Client: A phenylalanine sits on one of the target's helices, beside a valine and an arginine. What does a binder need around it? The target is a zinc finger HypF-type domain-containing protein from Microbispora.

Target sequence: MVISASPGTRRSERGLCSACVRELFDRAGRRYLYPLVCCDDCRPPAAEAPSAVLCEDCGRESREPDVRRSASVATGCAACGPALRWEGATGADALEAAVAAIGAGGVAGVHDLFADQVVCDARSEQALARMDGASGPVRVLVRNVSMAREVANLSASDIRALVERAEPATLVRLREPVLPRAVRRATPDADLFLPRTPLQYLLTARLDGPLAVWDRSGERADGWPCDGTLTVSGLARAGRQSWTTGLPARLALGGTSSPFIRREPAASPAASPVGTS

Starting 68-residue minibinder: MTLAERFREIFQKARPDKDSLFIVESEIDKLEVAAFREGLDHADIQAGLAVLYEFQREFRREVARAAR

Backbone model:
Amino acid sequence: MVISASPGTRRSERGLCSACVRELFDRAGRRYLYPLVCCDDCRPPAAEAPSAVLCEDCGRESREPDVRRSASVATGCAACGPALRWEGATGADALEAAVAAIGAGGVAGVHDLFADQVVCDARSEQALARMDGASGPVRVLVRNVSMAREVANLSASDIRALVERAEPATLVRLREPVLPRAVRRATPDADLFLPRTPLQYLLTARLDGPLAVWDRSGERADGWPCDGTLTVSGLARAGRQSWTTGLPARLALGGTSSPFIRREPAASPAASPVGTS
Amino acid sequence: MTLAERFREIFQKARPDKDSLFIVESEIDKLEVAAFREGLDHADIQAGLAVLYEFQREFRREVARAAR
């Protein structure tokens, strides 16, 4: 077997499945722009469920057999789960404000249950100058293979690694004009990746260029030059940080982190007697 | 019906907005990787990919026009 590392099977590290991506962008659906969208295929069994009570539709959904979201993935929806937030704006307005700030050469925090990051336009000299001295590795988020080809020469194996999300990023050779020094290696190479968390999908769908991404792990949030932060609030309105507190270090890296969400409490019989049916 | 014809029908129904463009391009990425993994001389898939790239370029122009 070709190396398919078991760690690479965690759903947050592999991105959303096609069905969840469609839900995220379906204006008629309950999960339109929903920042915690996921399903059994996209997320490992959750270790902790949200403390909020699910709405009637989500409760019914979680009890149906053969659904995409079993009882162990009680993710919620726009009615009962958290919402996007940017300063005083929420929902679609928050996303639009974050997109506008980045598009204008600003620096944005991107903080959800999956990652705590700082992003800017990878080609913006103005934004990159403000990030001078940032600690930690930088990666370049590209919307898709088409955008990756605009900035880099890609082999078949590079394309496969990007799409399959086998690693946190794929090292690629940049094409002319090479991306600025601030977002690449000393050589004309950069670490590229495709979207993995819902906020990354939302941002890259609305932005026209590659994004420079830094993880805030290991540093105080106040030390970064953000013009605002796109975040997930709903449950945070109660001052609760249980969704983001205790993120394992390995899960916080590179936008691939995911908190575990489980059915509350012990209601999910993990060792359900299969043979009793 | 060919793979190219099936994808053409899907693209014609998509709204010309950035969200739909993202979905379409994500599916093209997956198809391209699947073609490499299968290792087939995919005349049908190669024809489908060529049609998809043409529609992708046209759809991008439509999205750009609609955004004005």
């Amino acid at each position: 077997m070709v190396i398919s590392a078991s760690p690479g099977t965690r759903r947050s590290e592999r991105g959303l499945c096609s069905a969840c991506v469609r839900e995220l962008f379906d204006r008629a659906g309950r999960r339109y722009l929903y920042p915690l969208v996921c399903c059994d295929d996209c997320r490992p069994p959750a270790a902790e469920a949200p403390s909020a009570v699910l709405c009637e539709d989500c409760g019914r959904e979680s009890r149906e057999p053969d659904v995409r979201r079993s009882a162990s993935v009680a993710t919620g929806c726009a009615a009962c789960g958290p919402a996007l937030r940017w300063e005083g704006a929420t929902g679609a307005d928050a996303l639009e404000a974050a997109v506008a700030a980045i598009g204008a050469g600003g620096v944005a925090g991107v903080h959800d249950l999956f990652a705590d990051q700082v992003v800017c336009d990878a080609r913006s000299e103005q934004a990159l100058a403000r990030m001078d001295g940032a600690s930690g590795p930088v990666r370049v988020l590209v919307r898709n293979v088409s955008m990756a080809r605009e900035v880099a020469n890609l082999s078949a194996s590079d394309i496969r690694a990007l799409v399959e999300r086998a690693e946190p990023a794929t090292l690629v050779r940049l094409r002319e004009p090479v991306l600025p020094r601030a977002v690449r290696r000393a050589t004309p190479d950069a670490d590229l990746f495709l979207p993995r968390t819902p906020l990354q999908y939302l941002l890259t769908a609305r932005l026209d260029g590659p994004l420079a991404v830094w993880d805030r792990s290991g540093e105080r949030a106040d030390g970064w030059p953000c013009d605002g932060t796109l975040t997930v609030s709903g449950l945070a309105r109660a001052g609760r940080q249980s969704w983001t507190t205790g993120l394992p270090a390995r899960l916080a890296l590179g936008g691939t982190s995911s908190p575990f969400i489980r059915r509350e409490p012990a209601a999910s019989p993990a060792a359900s007697p299969v043979g009793t049916s | 019906m060919t793979l190219a014809e099936r994808f053409r029908e899907i693209f014609q129904k998509a709204r010309p907005d950035k969200d739909s463009l993202f979905i379409v391009e994500s599916e093209i990425d997956k198809l391209e990787v699947a073609a490499f993994r299968e290792g087939l001389d995919h005349a049908d898939i190669q024809a489908g990919l060529a049609v998809l790239y043409e529609f992708q370029r046209e759809f991008r122009r439509e999205v750009a026009r609609a955004a004005r």

Consultant: That is the target's Phe25. All structures and binding effects here are computed, not measured. Substitutions are always in the binder, and the partners I name belong to the target.

Client: The first step puts leucine in place of Ile23 and lysine in place of Tyr53.

Consultant: Ile23, on the binder's second helix, rests against Arg22 and Phe25; Tyr53, on the third, grazes Arg149. The pair is predicted to bind more tightly and becomes the current lead. Leu23 also reaches Val21, while Lys53 has no steady partner. Leucine's shape may suit this patch better, though neither substitution is isolated.

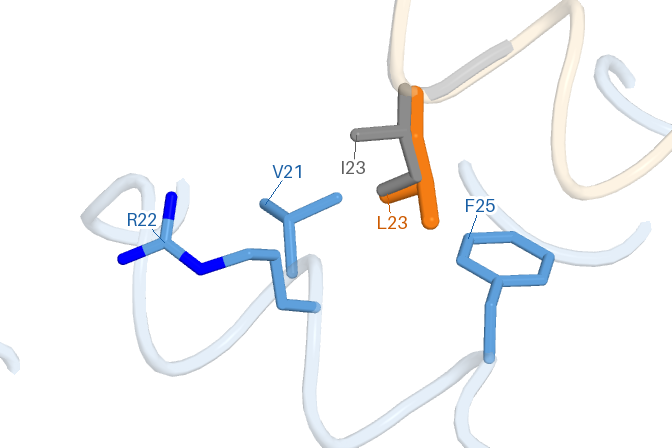
Leucine in place of Ile23, with the old side chain gray, the new one orange, and target Val21, Arg22 and Phe25 blue. Only one of the repeated predictions is pictured each time, with dashes for its possible hydrogen bonds; the text goes by what most predictions agree on, which may be fewer bonds.

Client: What about phenylalanine in place of Asp19?

Consultant: Asp19 touches Phe25 and forms a salt bridge with Arg206. The calculation favors the substitution, so it is carried forward. The ring lies against Phe25, Tyr32, Leu33, Leu202, Ala205 and Arg206. Covering this largely hydrophobic surface probably outweighs the lost charge pair.

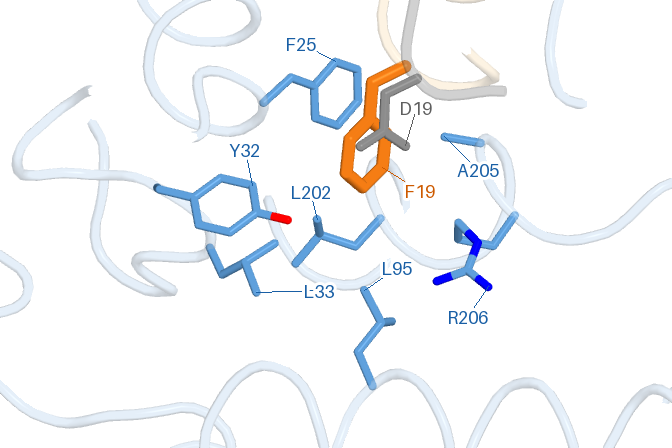
Phenylalanine in place of Asp19, with target Phe25, Tyr32, Leu33, Leu202, Ala205 and Arg206.

Client: Arginine in place of Lys30, and tyrosine in place of Phe36?

Consultant: Lys30 hydrogen-bonds to Ser18, and Phe36 leans on Ala156. This variant is predicted to bind much more weakly. The new residues keep those same partners, so the contacts don't explain the loss.

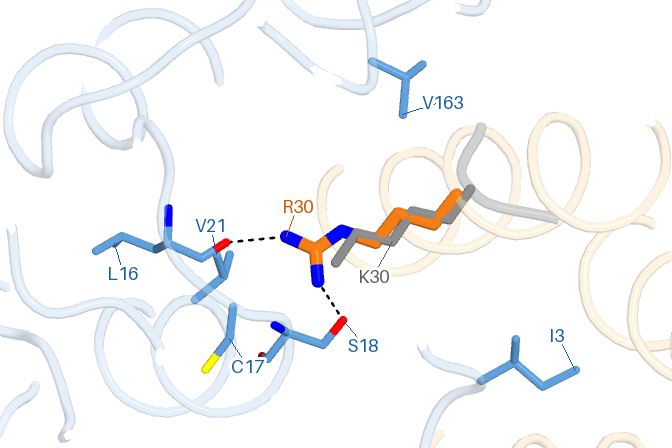
Arginine in place of Lys30, with target Ser18, Val21 and Val163.

Client: Valine in place of Leu23, with threonine in place of Asp29?

Consultant: Leu23 covers Val21, Arg22 and Phe25; Asp29 sits against Val145 and hydrogen-bonds to its backbone. The calculation strongly disfavors the pair and finds no reliable binding arrangement. Valine's shorter reach or the missing carboxylate could be responsible.

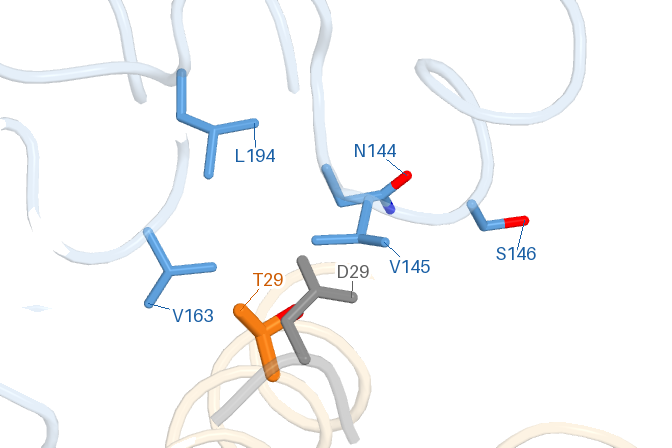
Threonine in place of Asp29, with target Asn144, Val145 and Ser146.

Client: Next is leucine in place of Glu25 and alanine in place of Val33.

Consultant: Glu25 hydrogen-bonds to Asn144, while Val33 nestles against Arg160 and Val163. Predicted binding is far weaker, and the binder's placement becomes uncertain. Leucine's side chain cannot hydrogen-bond and alanine fills less space, so either might contribute.

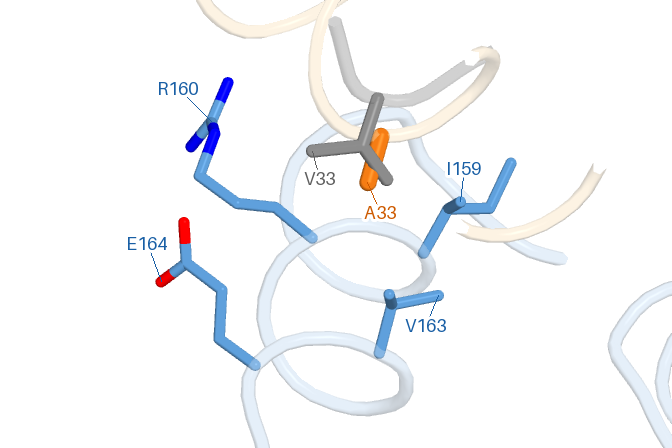
Alanine in place of Val33, with target Ile159, Arg160, Val163 and Glu164.

Client: Glutamine in place of Arg15, plus aspartate in place of Lys18?

Consultant: Arg15, in a loop, lies against the similarly charged Arg27. Lys18 pairs with Asp208 and hydrogen-bonds to the backbone of Arg206. These substitutions are heavily disfavored, leaving no trustworthy model of the complex. Aspartate would repel Asp208, a plausible cause, though glutamine may share the blame.

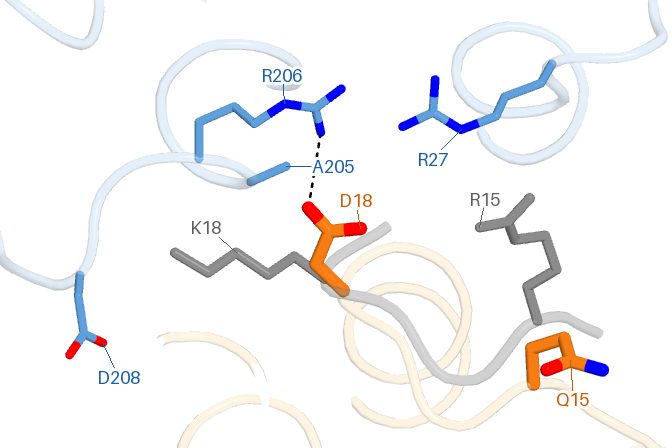
Aspartate in place of Lys18 and glutamine in place of Arg15, with target Arg27, Arg206 and Asp208.

Client: How about leucine in place of Phe22 and glutamate in place of Asp29?

Consultant: Phe22 is surrounded by Val21, Phe25, Arg143, Pro195, Tyr201, Thr204 and Ala205, and Asp29 holds the Val145 backbone. The variant is predicted to bind much more weakly, with no dependable docking. Leucine may underfill the pocket, or the longer glutamate may misplace the hydrogen bond.

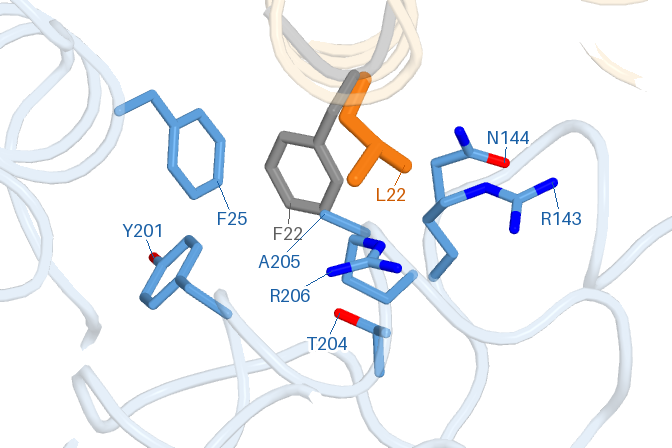
Leucine in place of Phe22, overlaid on the earlier design's pose, with target Phe25, Arg143, Tyr201 and Ala205.

Client: Glutamate in place of Phe36, and tyrosine in place of Lys53?

Consultant: Phe36 touches only Ala156, and Lys53 has no lasting contact. Tighter binding is predicted, making this the current lead. Glu36 forms a salt bridge with Arg160, although the binder's Glu32 loses its bridge to Arg149. The restored Tyr53 has no steady partner, so the new charge pair is the likelier, if unproven, explanation.

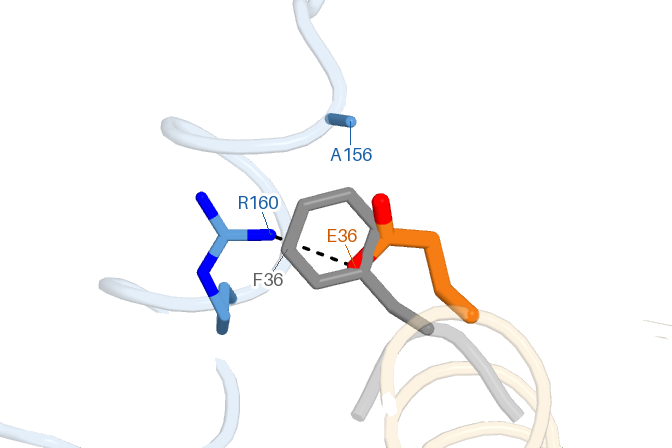
Glutamate in place of Phe36, with target Ala156 and Arg160.

Client: Phenylalanine in place of Arg37?

Consultant: Arg37 lies along Arg160 and pairs with Glu164. The calculation disfavors this by a wide margin. The ring meets Ile3 instead, and the binder shifts: Asp29 gains contacts with Asn144 and Ser146, but Lys18 loses Arg206 and Asp208. Arginine's salt bridge probably helps hold the helix in position.

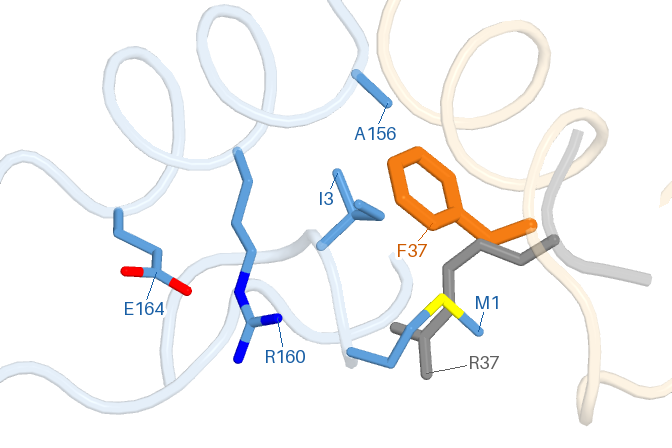
Phenylalanine in place of Arg37, with target Ile3, Arg160 and Glu164.

Client: Tryptophan in place of Asp17, with leucine in place of Arg60?

Consultant: Asp17, in the loop, brushes Arg27; Arg60, on the third helix, hydrogen-bonds to Ser146. Binding is predicted to weaken sharply, and no convincing complex emerges. Both substitutions trade charge for hydrophobic bulk near polar partners, which may be the trouble.

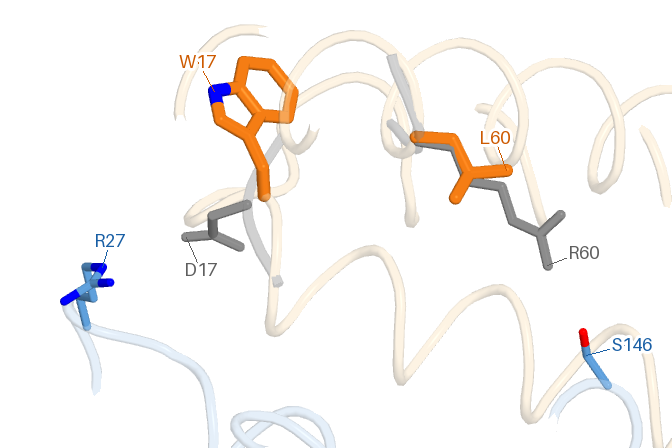
Leucine in place of Arg60 and tryptophan in place of Asp17, overlaid on the earlier design's pose, with target Arg27 and Ser146.

Client: Valine in place of Leu23 again, now with serine in place of Glu25?

Consultant: Leu23 spans Val21, Arg22 and Phe25, and Glu25 bonds to Asn144. This pair is predicted to bind more weakly. The binder moves, Val23 misses Val21, and Ser25 only skims Asn144. Both side chains seem too short.

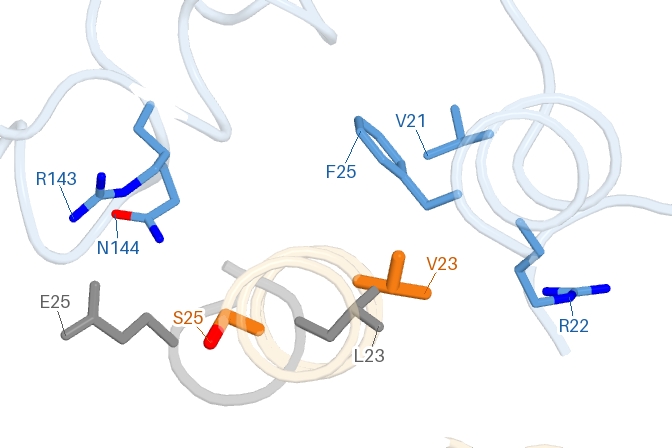
Valine in place of Leu23 and serine in place of Glu25, with target Val21, Arg22, Phe25 and Asn144.

Client: Isoleucine in place of Phe19, and histidine in place of Lys30?

Consultant: Phe19 contacts Phe25, Leu33, Leu202, Ala205 and Arg206; Lys30 bonds to Ser18. The calculation disfavors the combination. In a shifted complex, Ile19 retains only Phe25, and His30 trades Ser18 for Val163. Hydrophobicity without the ring's breadth may be insufficient, though histidine's share is unknown.

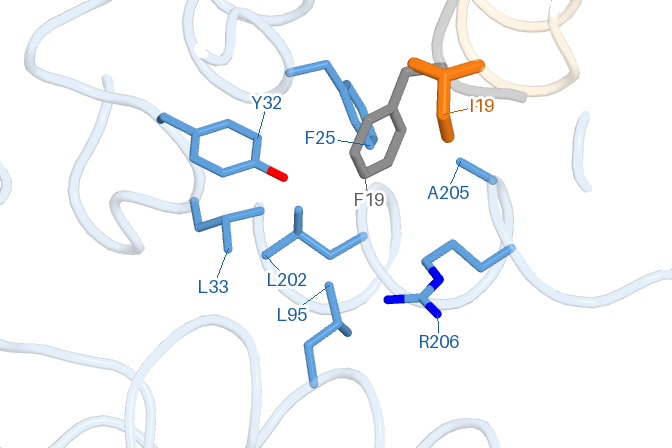
Isoleucine in place of Phe19, with target Phe25, Leu33, Leu202, Ala205 and Arg206.

Client: Phenylalanine in place of Asp17, and isoleucine in place of Leu23?

Consultant: Asp17 is just within reach of Arg27, and Leu23 sits on Val21, Arg22 and Phe25. Much weaker binding is predicted. Phe17 finds no steady partner, Ile23 keeps only Arg22, and the binder's Phe19 loses Leu33. Isoleucine may fit poorly, or an aromatic residue may disturb the loop.

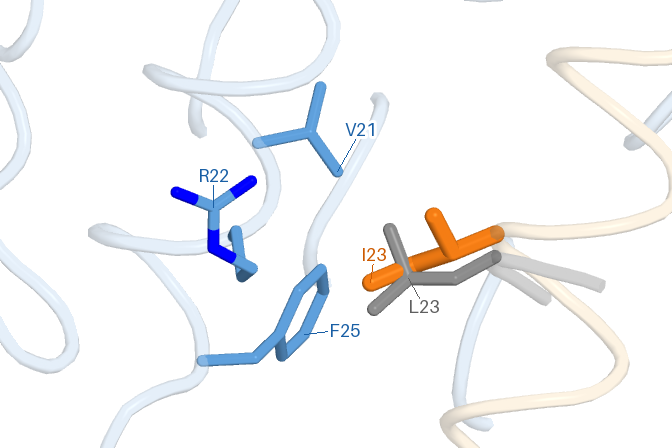
Isoleucine in place of Leu23, with target Val21, Arg22 and Phe25.

Client: Lysine in place of Arg6, with threonine in place of Arg60?

Consultant: Arg6, on the first helix, has no regular partner, while Arg60 bonds to Ser146. Predicted binding is essentially unchanged, and the current lead stays. Neither new residue makes a steady contact, so the Ser146 bond looks dispensable. That points to Trp17, or leucine specifically, in the earlier step at position 60.

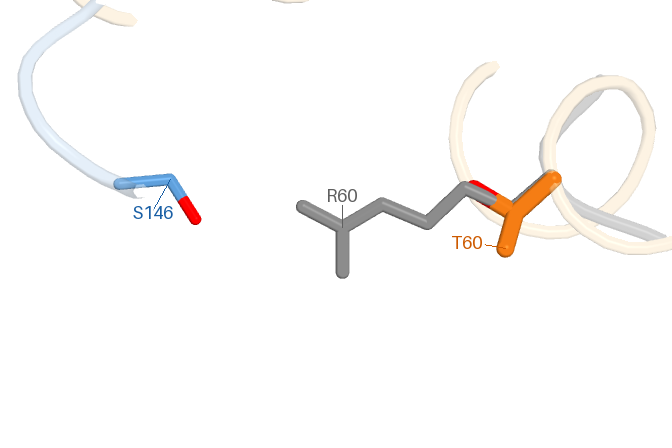
Threonine in place of Arg60, with target Ser146.

Client: And lysine in place of Glu25?

Consultant: Glu25 accepts a hydrogen bond from Asn144. The substitution is strongly disfavored, with no credible placement on the target. Lysine cannot accept that bond and brings positive charge near Arg143. The leucine and serine variants also fit a need for a long acceptor here.

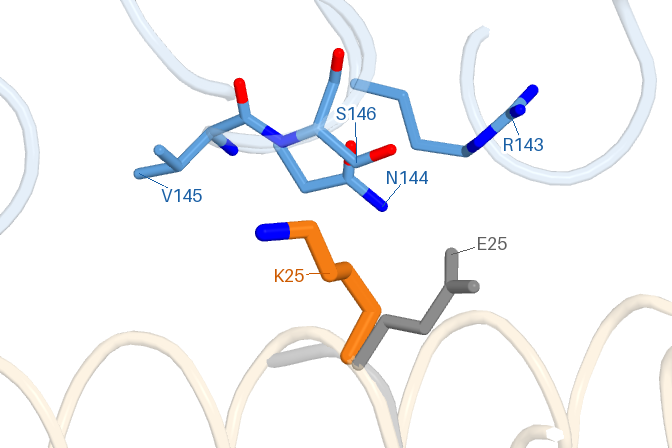
Lysine in place of Glu25, overlaid on the earlier design's pose, with target Arg143 and Asn144.

Client: Which design comes out best?

Consultant: The one carrying Phe19, Leu23 and Glu36, with Tyr53 restored. It is predicted to bind far more tightly than the start, through a confidently modelled interface.

Final sequence: MTLAERFREIFQKARPDKFSLFLVESEIDKLEVAAEREGLDHADIQAGLAVLYEFQREFRREVARAAR

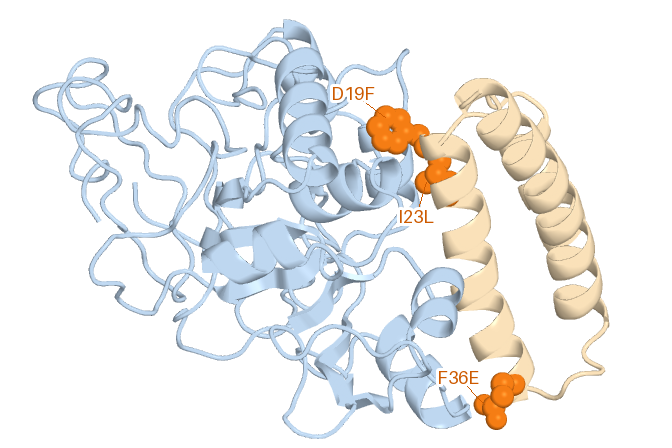
The final complex, with the target pale blue, the binder pale orange, and side chains differing from the start as orange spheres.

Client: So what does this target want?

Consultant: The predictions favor a helix with a hydrophobic center: aromatic rings at binder positions 19 and 22 and leucine at 23, gathered around target Phe25, plus valine at 33 against Val163. Around these they favor matched polar partners: binder Lys18 for Asp208, Glu25 for Asn144, Asp29 for the Val145 backbone, Lys30 for Ser18, Glu36 for Arg160 and Arg37 for Glu164. The evidence is cleanest at 19, 25 and 37, where substitutions come singly.

They disfavor lysine at 25 and phenylalanine at 37. Paired substitutions also warn against shrinking the central side chains, beta-branched residues at 23, an acid at 18 and aromatics at 17. Positions 6 and 60 appear to tolerate other polar residues.